Q: How does a nanobody grip a helical surface where greasy leucines lie among charged side chains? It has to cover the hydrocarbon without stranding the charges. The target is a core-binding (CB) domain-containing protein from Rhizobiaceae.

Target: MTLGELADRYRLELQDESVGVRKSWEEMFRYTFRHYSAETELNSFDLDALSDRMLSADMNPRIVEGYTKRWLDLLEWARST

Starting nanobody: QVQLVESGGGLVQAGGSLRLSCAASGFTSSYLTMGWYRQAPGKQRELVAAIIRGVPAKYGDSVKGRFTISRGNAKNTVYLQMNSLSVEDTAVYYCARGLSILVILTDEEEYDYWGQGTQVTVSS

Modelled complex:
Amino acid sequence: MTLGELADRYRLELQDESVGVRKSWEEMFRYTFRHYSAETELNSFDLDALSDRMLSADMNPRIVEGYTKRWLDLLEWARST
Amino acid sequence: QVQLVESGGGLVQAGGSLRLSCAASGFTSSYLTMGWYRQAPGKQRELVAAIIRGVPAKYGDSVKGRFTISRGNAKNTVYLQMNSLSVEDTAVYYCARGLSILVILTDEEEYDYWGQGTQVTVSS
């Protein structure tokens, strides 16, 4: 499974969520795919490398926290489905 | 659902050492807080140590200089090295994963996953 396929599957899970929730997930996906190909295999994805990039770019720590936690939740969802 | 499993507890003589391990199932990040709490009978649960990548580790005052928290080569493992143990260190030790990154917060409400605990008993 690729990151792009995982994101597409999870967008279906989000379709009944509020606009704000859906936008927050899309912002994380947009940032991720600016730096990782959607063809990246899930089992080779390095979340710490993504977090390192965000911190090196001096991104707002609350945004870094939010993106990190959303990725952890998404990865756990993928493992359980 | 993340599970945290502690190991390495047991009976040890005063002045001795133990090394506790905590393994997390599932995916994790070095940028979420991992920590150790302990609870002795009749006492409130208290912070022992906590670690986040890129931030100095935090220790409870009573263990500072004697205990060391570290992260294993695998991102999902955290250790607590406990040296110079005394009877006052007797407690159930809990591994926990926090909700914050970049800042170690010490209130129990900041931790969303807890292990079942491992008993440490220090005899004189």
């Amino acid at each position: 499974m690729t990151l792009g396929e995982l994101a597409d599957r999870y967008r279906l899970e989000l379709q009944d969520e509020s606009v704000g929730v859906r936008k927050s997930w899309e912002e994380m996906f947009r940032y991720t795919f600016r730096h990782y190909s959607a063809e990246t295999e899930l089992n080779s994805f390095d979340l710490d490398a993504l977090s390192d990039r965000m911190l090196s770019a001096d991104m707002n720590p609350r945004i870094v926290e939010g993106y990190t936690k959303r990725w952890l939740d998404l990865l756990e969802w993928a493992r359980s489905t | 659902q993340v599970q945290l499993v502690e190991s390495g507890g047991g009976l040890v003589q005063a002045g001795g050492s133990l090394r506790l391990s905590c393994a997390a199932s599932g995916f994790t990040s070095s940028y979420l807080t991992m920590g150790w709490y302990r609870q002795a009978p009749g006492k409130q649960r208290e912070l022992v140590a906590a670690i986040i990548r890129g931030v100095p580790a935090k220790y409870g005052d009573s263990v500072k200089g004697r205990f060391t928290i570290s992260r294993g080569n695998a991102k999902n493992t955290v250790y607590l090295q406990m040296n110079s143990l005394s009877v006052e260190d007797t407690a159930v030790y809990y591994c926990a994963r926090g909700l914050s990154i970049l800042v170690i917060l010490t209130d129990e409400e900041e931790y969303d996953y807890w292990g079942q605990g491992t008993q440490v008993t220090v005899s004189s």

A: Initially, the binder's CDR1 loop meets target Asp48, Asp52 and nearby leucines, while CDR3 lies around target Glu65. Numbering is sequential along each chain, without an antibody scheme. All structures and binding effects here are computed predictions, not laboratory measurements.

Q: Binder Ser29 hydrogen-bonds to target Asp48 and touches Leu72. What does S29G do?

A: Predicted affinity falls, and no reliable pose emerges. Losing the hydroxyl probably matters, and glycine may also loosen the loop.

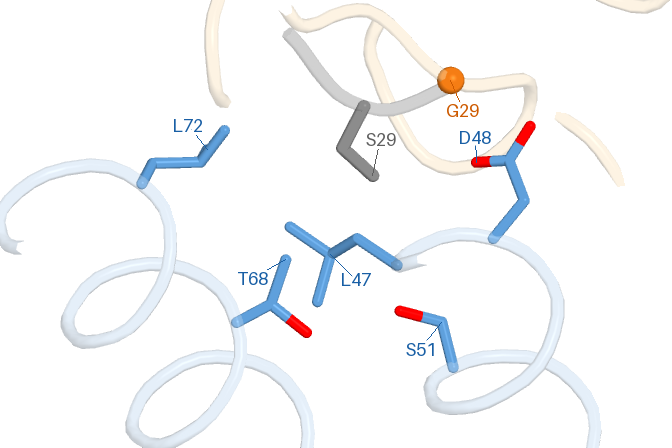
S29G near target Asp48 and Leu72, with the old side chain gray, the new orange and target residues blue. The close-ups each come from a single predicted structure, whose polar contacts are dashed; the discussion ignores those that don't recur across predictions.

Q: Binder Arg53 forms salt bridges with target Asp48 and Asp52, and Ile101 touches target Val64 and Glu65. What about R53G with I101L?

A: The pair is expected to hurt. Its placement is uncertain, though the lost charge pairing is a plausible cause.

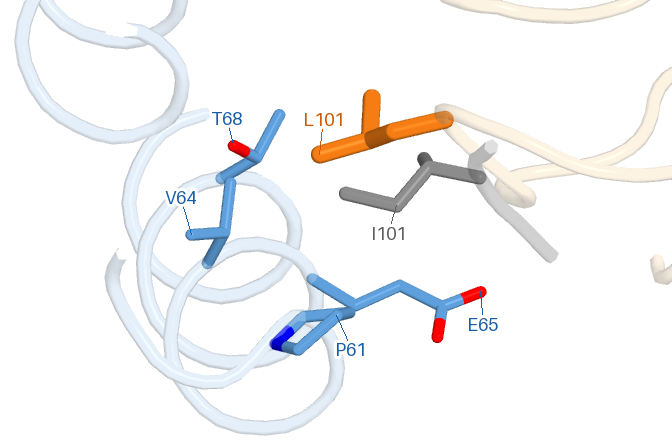
I101L beside target Val64 and Glu65.

Q: And F27W, Y31T and I101N? Binder Phe27 touches target Leu75, while Tyr31 rests against target Ser51, Asp52 and Leu55, hydrogen-bonding to the aspartate.

A: This mutant is predicted to bind more weakly, without a dependable pose. Threonine and asparagine may sacrifice packing, but the effects cannot be separated.

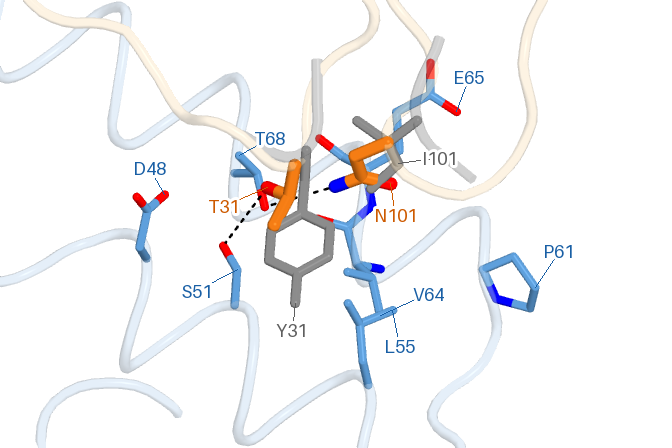
Y31T and I101N near target Ser51, Leu55 and Val64.

Q: Suppose Y31M comes with R97K and S100F? Binder Arg97 has no stable partner, and Ser100 only grazes target Glu65.

A: The combination is computed to be unfavorable, its geometry unresolved. Methionine lacks tyrosine's hydroxyl, which may contribute.

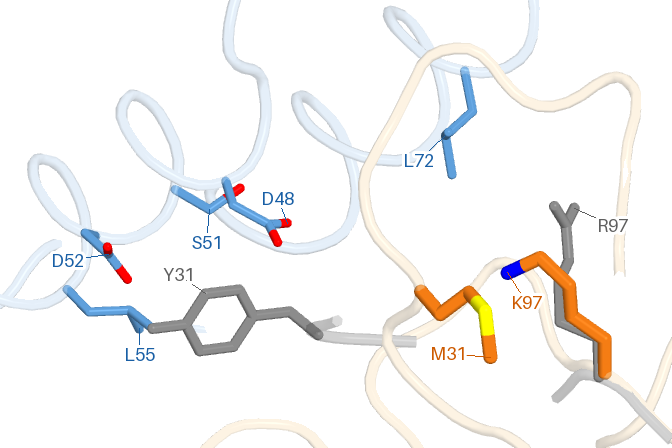
Y31M and R97K laid onto the earlier design's pose, near target Asp52, Leu55 and Leu72.

Q: What of L99I, I101F and L102G? Binder Leu99 makes a backbone hydrogen bond with target Lys69, and Leu102 touches target Leu55 and Pro61.

A: They are predicted to be tolerated, without gain, so the start remains the incumbent, the best design so far. Binder positions 99 and 102 disengage, while Phe101 reaches target Thr68 besides Val64 and Glu65, perhaps compensating.

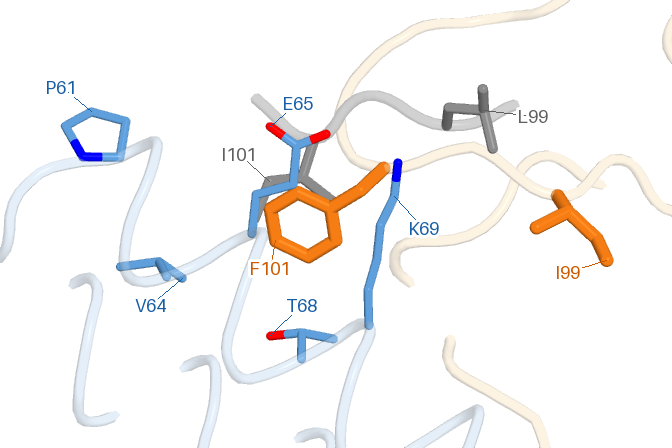
I101F and L99I near target Val64, Glu65, Thr68 and Lys69.

Q: How do Y31L and I101L fare, at the contacts with target Asp52 and Val64?

A: Predicted affinity falls, and no clear pose forms. Leucine cannot supply tyrosine's hydrogen bond, though the altered branching at 101 could also matter.

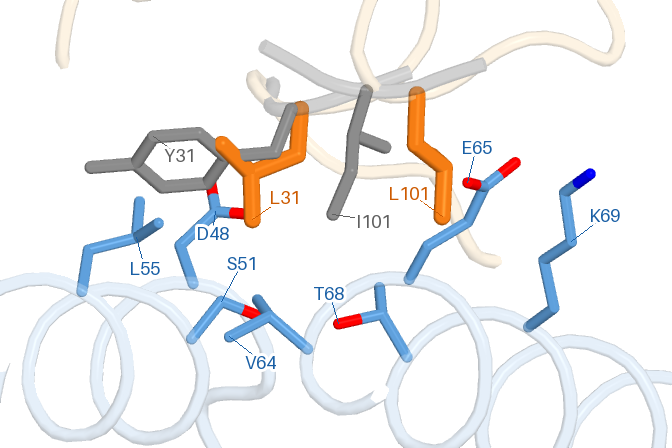
I101L and Y31L near target Ser51, Leu55 and Val64.

Q: And S29G, Y31T and L102I, where the binder meets target Asp48, Asp52 and Pro61?

A: Together they are predicted to be damaging. The arrangement is uncertain, but earlier hydrogen bonds to both aspartates are probably compromised.

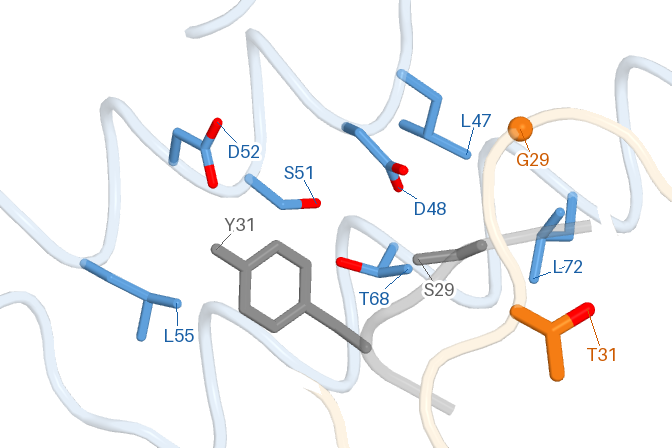
Y31T and S29G laid onto the earlier design's pose, near target Asp48 and Asp52.

Q: What happens when F27P alone replaces the ring against target Leu75?

A: The mutant is predicted to bind more tightly and becomes the incumbent. Pro27 touches both target Leu75 and Glu76. This spot apparently needs no aromatic ring, and the loop may settle better without one.

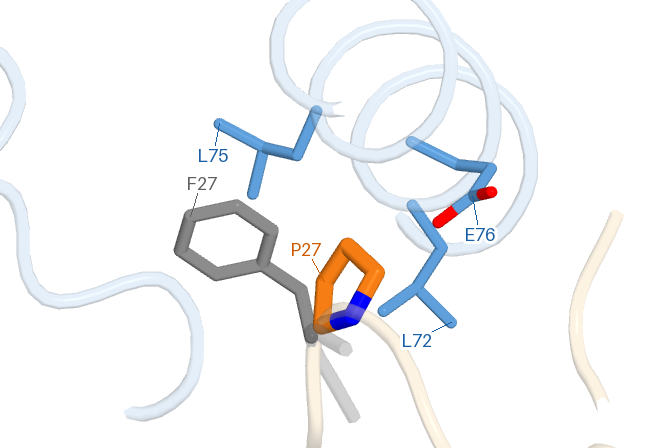
F27P beside target Leu75 and Glu76.

Q: Binder Leu99 now lies against target Glu65, Thr68 and Lys69, and Ile101 against target Leu55, Val64 and Glu65. What about L99W and I101F, with S29M facing target Asp48?

A: Predicted affinity falls sharply, leaving no trustworthy pose. Phe101 appears in a tolerated mutant, so suspicion leans toward the lost serine hydroxyl or crowding by tryptophan.

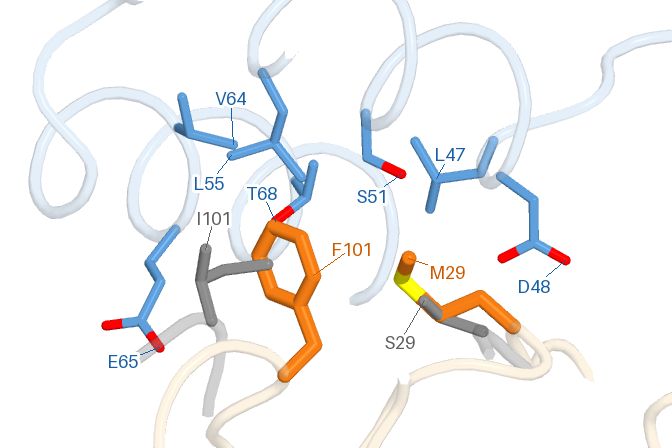
I101F and S29M near target Asp48, Leu55 and Val64.

Q: Binder Leu32 touches target Leu72. How does L32V do alongside L99I?

A: The pair is computed to be favorable and is carried forward. Val32 only brushes target Leu72, Ile99 retains target Lys69, and binder Leu102 leaves target Pro61. These reduced contacts do not explain the gain.

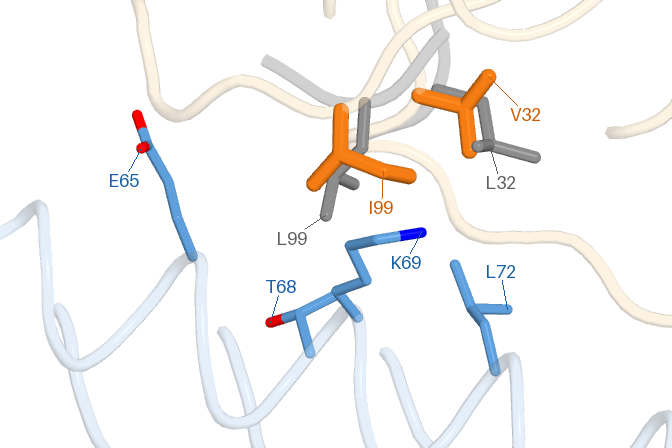
L99I and L32V near target Lys69 and Leu72.

Q: What about S30K, L102Y and L105P? Binder Ser30 hydrogen-bonds to target Asp48, and neither leucine has a steady partner.

A: Predicted affinity rises, and all three join the incumbent. Lys30 keeps the backbone bond to target Asp48 and adds a salt bridge with Asp52, while Tyr102 touches target Leu55 and Pro105 stays unengaged. Lysine plausibly suits this acidic patch, although binder Arg53 and Lys75 each lose a salt bridge there, and no substitution earns sole credit.

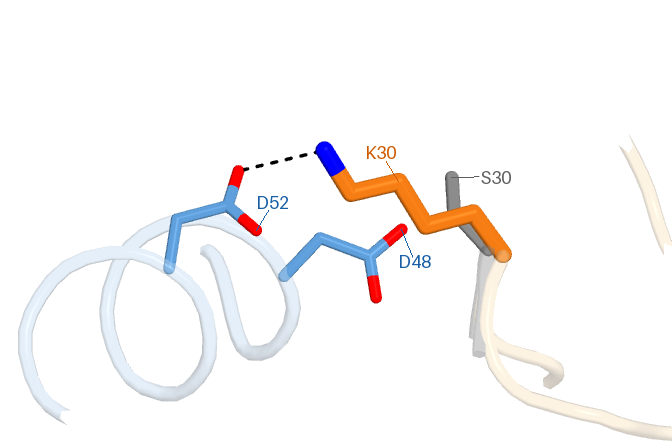
S30K beside target Asp48 and Asp52.

Q: Binder Tyr31 still bonds to target Asp52, and Ile99 now spans target Glu65, Thr68, Lys69 and Leu72. What follows from Y31H with I99H?

A: This mutant is predicted to bind far more weakly. His31 keeps the Asp52 bond and Leu55 contact but loses target Ser51, and His99 touches only target Lys69. A hydrogen bond seems insufficient without the surrounding packing.

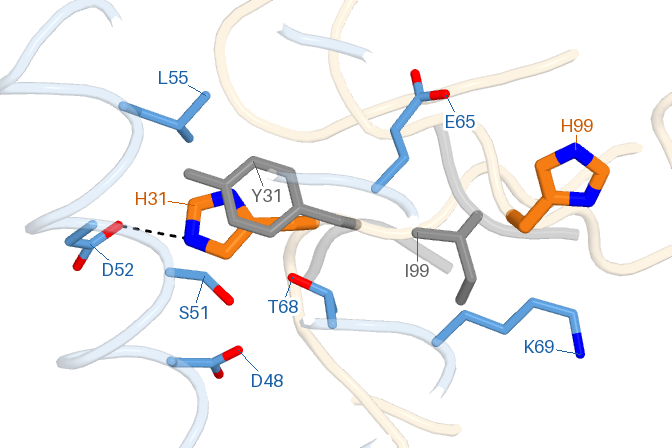
Y31H and I99H near target Ser51, Asp52 and Lys69.

Q: Binder Thr28 skims target Leu72, as Ser100 does target Glu65. What do T28M and S100Y do?

A: They are expected to hurt badly. Met28 remains peripheral and Tyr100 presses on target Glu65, while binder Ile101 loses target Pro61 and binder Glu110 loses its salt bridge to target Arg62. The added bulk may displace CDR3.

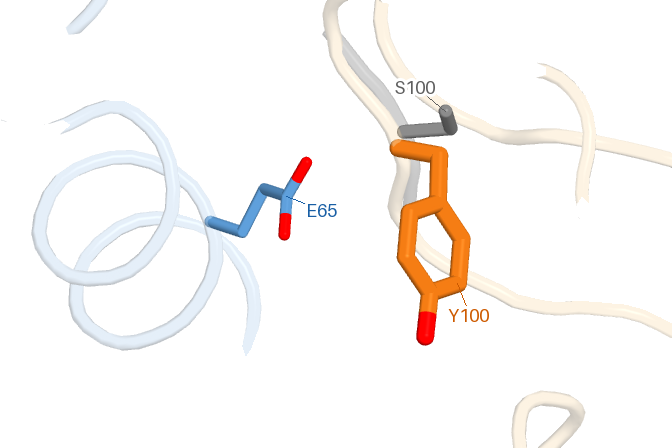
S100Y beside target Glu65.

Q: And Y31N, Y102I and Y113K? Binder Tyr31 and Tyr102 share target Leu55, while Tyr113 touches and hydrogen-bonds to target Asp73.

A: The set is computed to be strongly unfavorable. Asn31 bonds to target Ser51 and Asp52, Ile102 meets target Pro61, and Lys113 pairs with target Glu76. Neither 31 nor 102 now covers Leu55, suggesting that new polar contacts cannot repay lost aromatic packing.

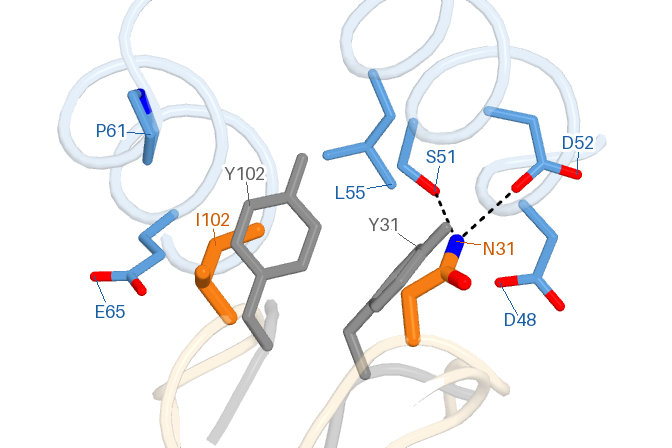
Y31N and Y102I near target Ser51, Asp52, Leu55 and Pro61.

Q: Binder Ile52 has no lasting contact, and Arg97 now grazes target Leu72 and Asp73. What about I52L with R97W?

A: This is predicted to be advantageous, and both are kept. Trp97 lies against target Lys69 and Leu72, and the binder's N-terminus engages target Leu72 and Asp73. Since binder Leu52 remains unengaged, the indole covering leucine and lysine hydrocarbon is the likelier cause, though it is not isolated.

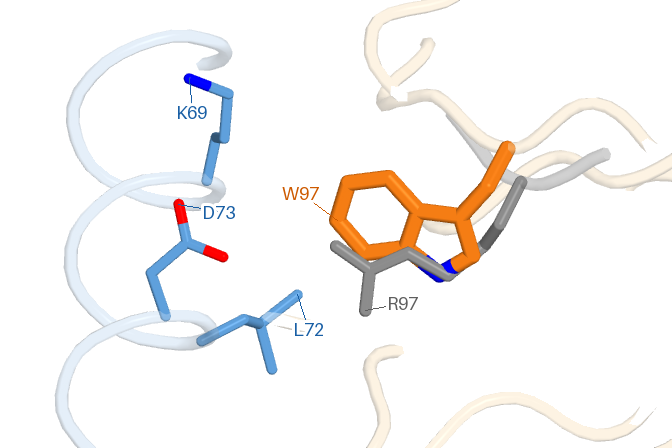
R97W beside target Lys69, Leu72 and Asp73.

Q: How about I99Y, I101N and E110D? The isoleucines together cover target Leu55, Glu65, Thr68 and Lys69, and Glu110 pairs with target Arg62 while sitting near the like-charged Glu65.

A: Predicted affinity falls steeply, with no convincing pose. Crowding at 99, polarity at 101 and shorter reach at 110 could each contribute.

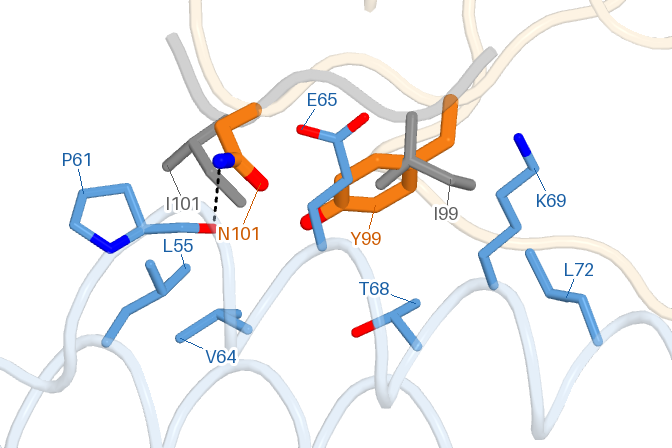
I99Y and I101N near target Leu55, Glu65, Thr68 and Lys69.

Q: What does P27R do at the contact with target Leu75?

A: Predicted affinity is essentially unchanged, so proline stays. Arg27 keeps that contact and hydrogen-bonds to the backbone of target Leu42 and Phe45. The cost of immobilizing a flexible side chain may cancel those bonds.

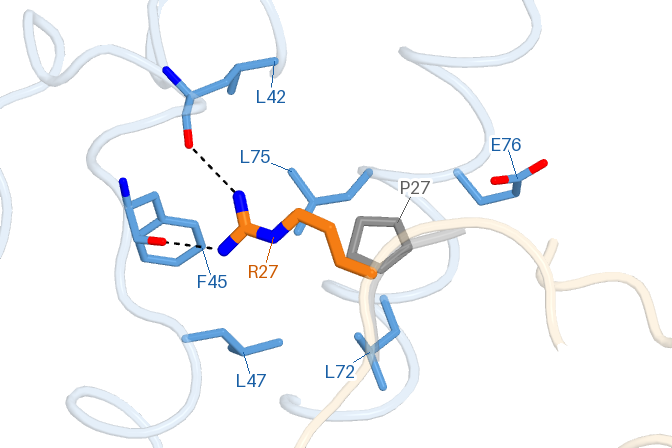
P27R near target Leu42, Phe45 and Leu75.

Q: Which design is best overall?

A: The incumbent carrying F27P, S30K, L32V, I52L, R97W, L99I, L102Y and L105P. It is predicted to bind far more tightly than the start, with a confidently modelled interface.

Its sequence: QVQLVESGGGLVQAGGSLRLSCAASGPTSKYVTMGWYRQAPGKQRELVAAILRGVPAKYGDSVKGRFTISRGNAKNTVYLQMNSLSVEDTAVYYCAWGISIYVIPTDEEEYDYWGQGTQVTVSS

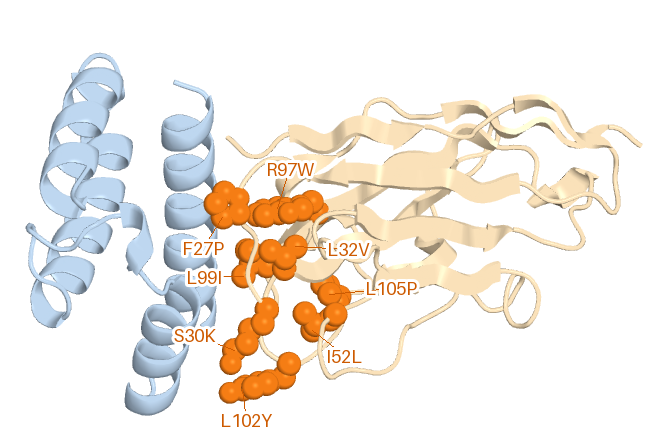
The final complex, with the target pale blue, the binder pale orange and side chains differing from the start as orange spheres.

Q: What does this target want from a binder?

A: The predictions favor hydrogen-bond donors and a positive charge facing target Asp48 and Asp52: a small serine at binder position 29, lysine at 30, and tyrosine at 31, whose ring also covers target Leu55. At binder position 27, proline or arginine is preferred to phenylalanine.

Along target Glu65 to Leu72, they favor hydrophobic CDR3 side chains, with tryptophan at 97 and isoleucines at 99 and 101. Around these, binder Glu110 pairs with target Arg62, and binder Tyr113 bonds to target Lys69 and Asp73.

They disfavor glycine at 29, as well as mutants that replace Tyr31, put aromatic rings at 99 or 100, or place asparagine at 101. Apart from S29G, those warnings rest on combined substitutions, so individual blame remains uncertain.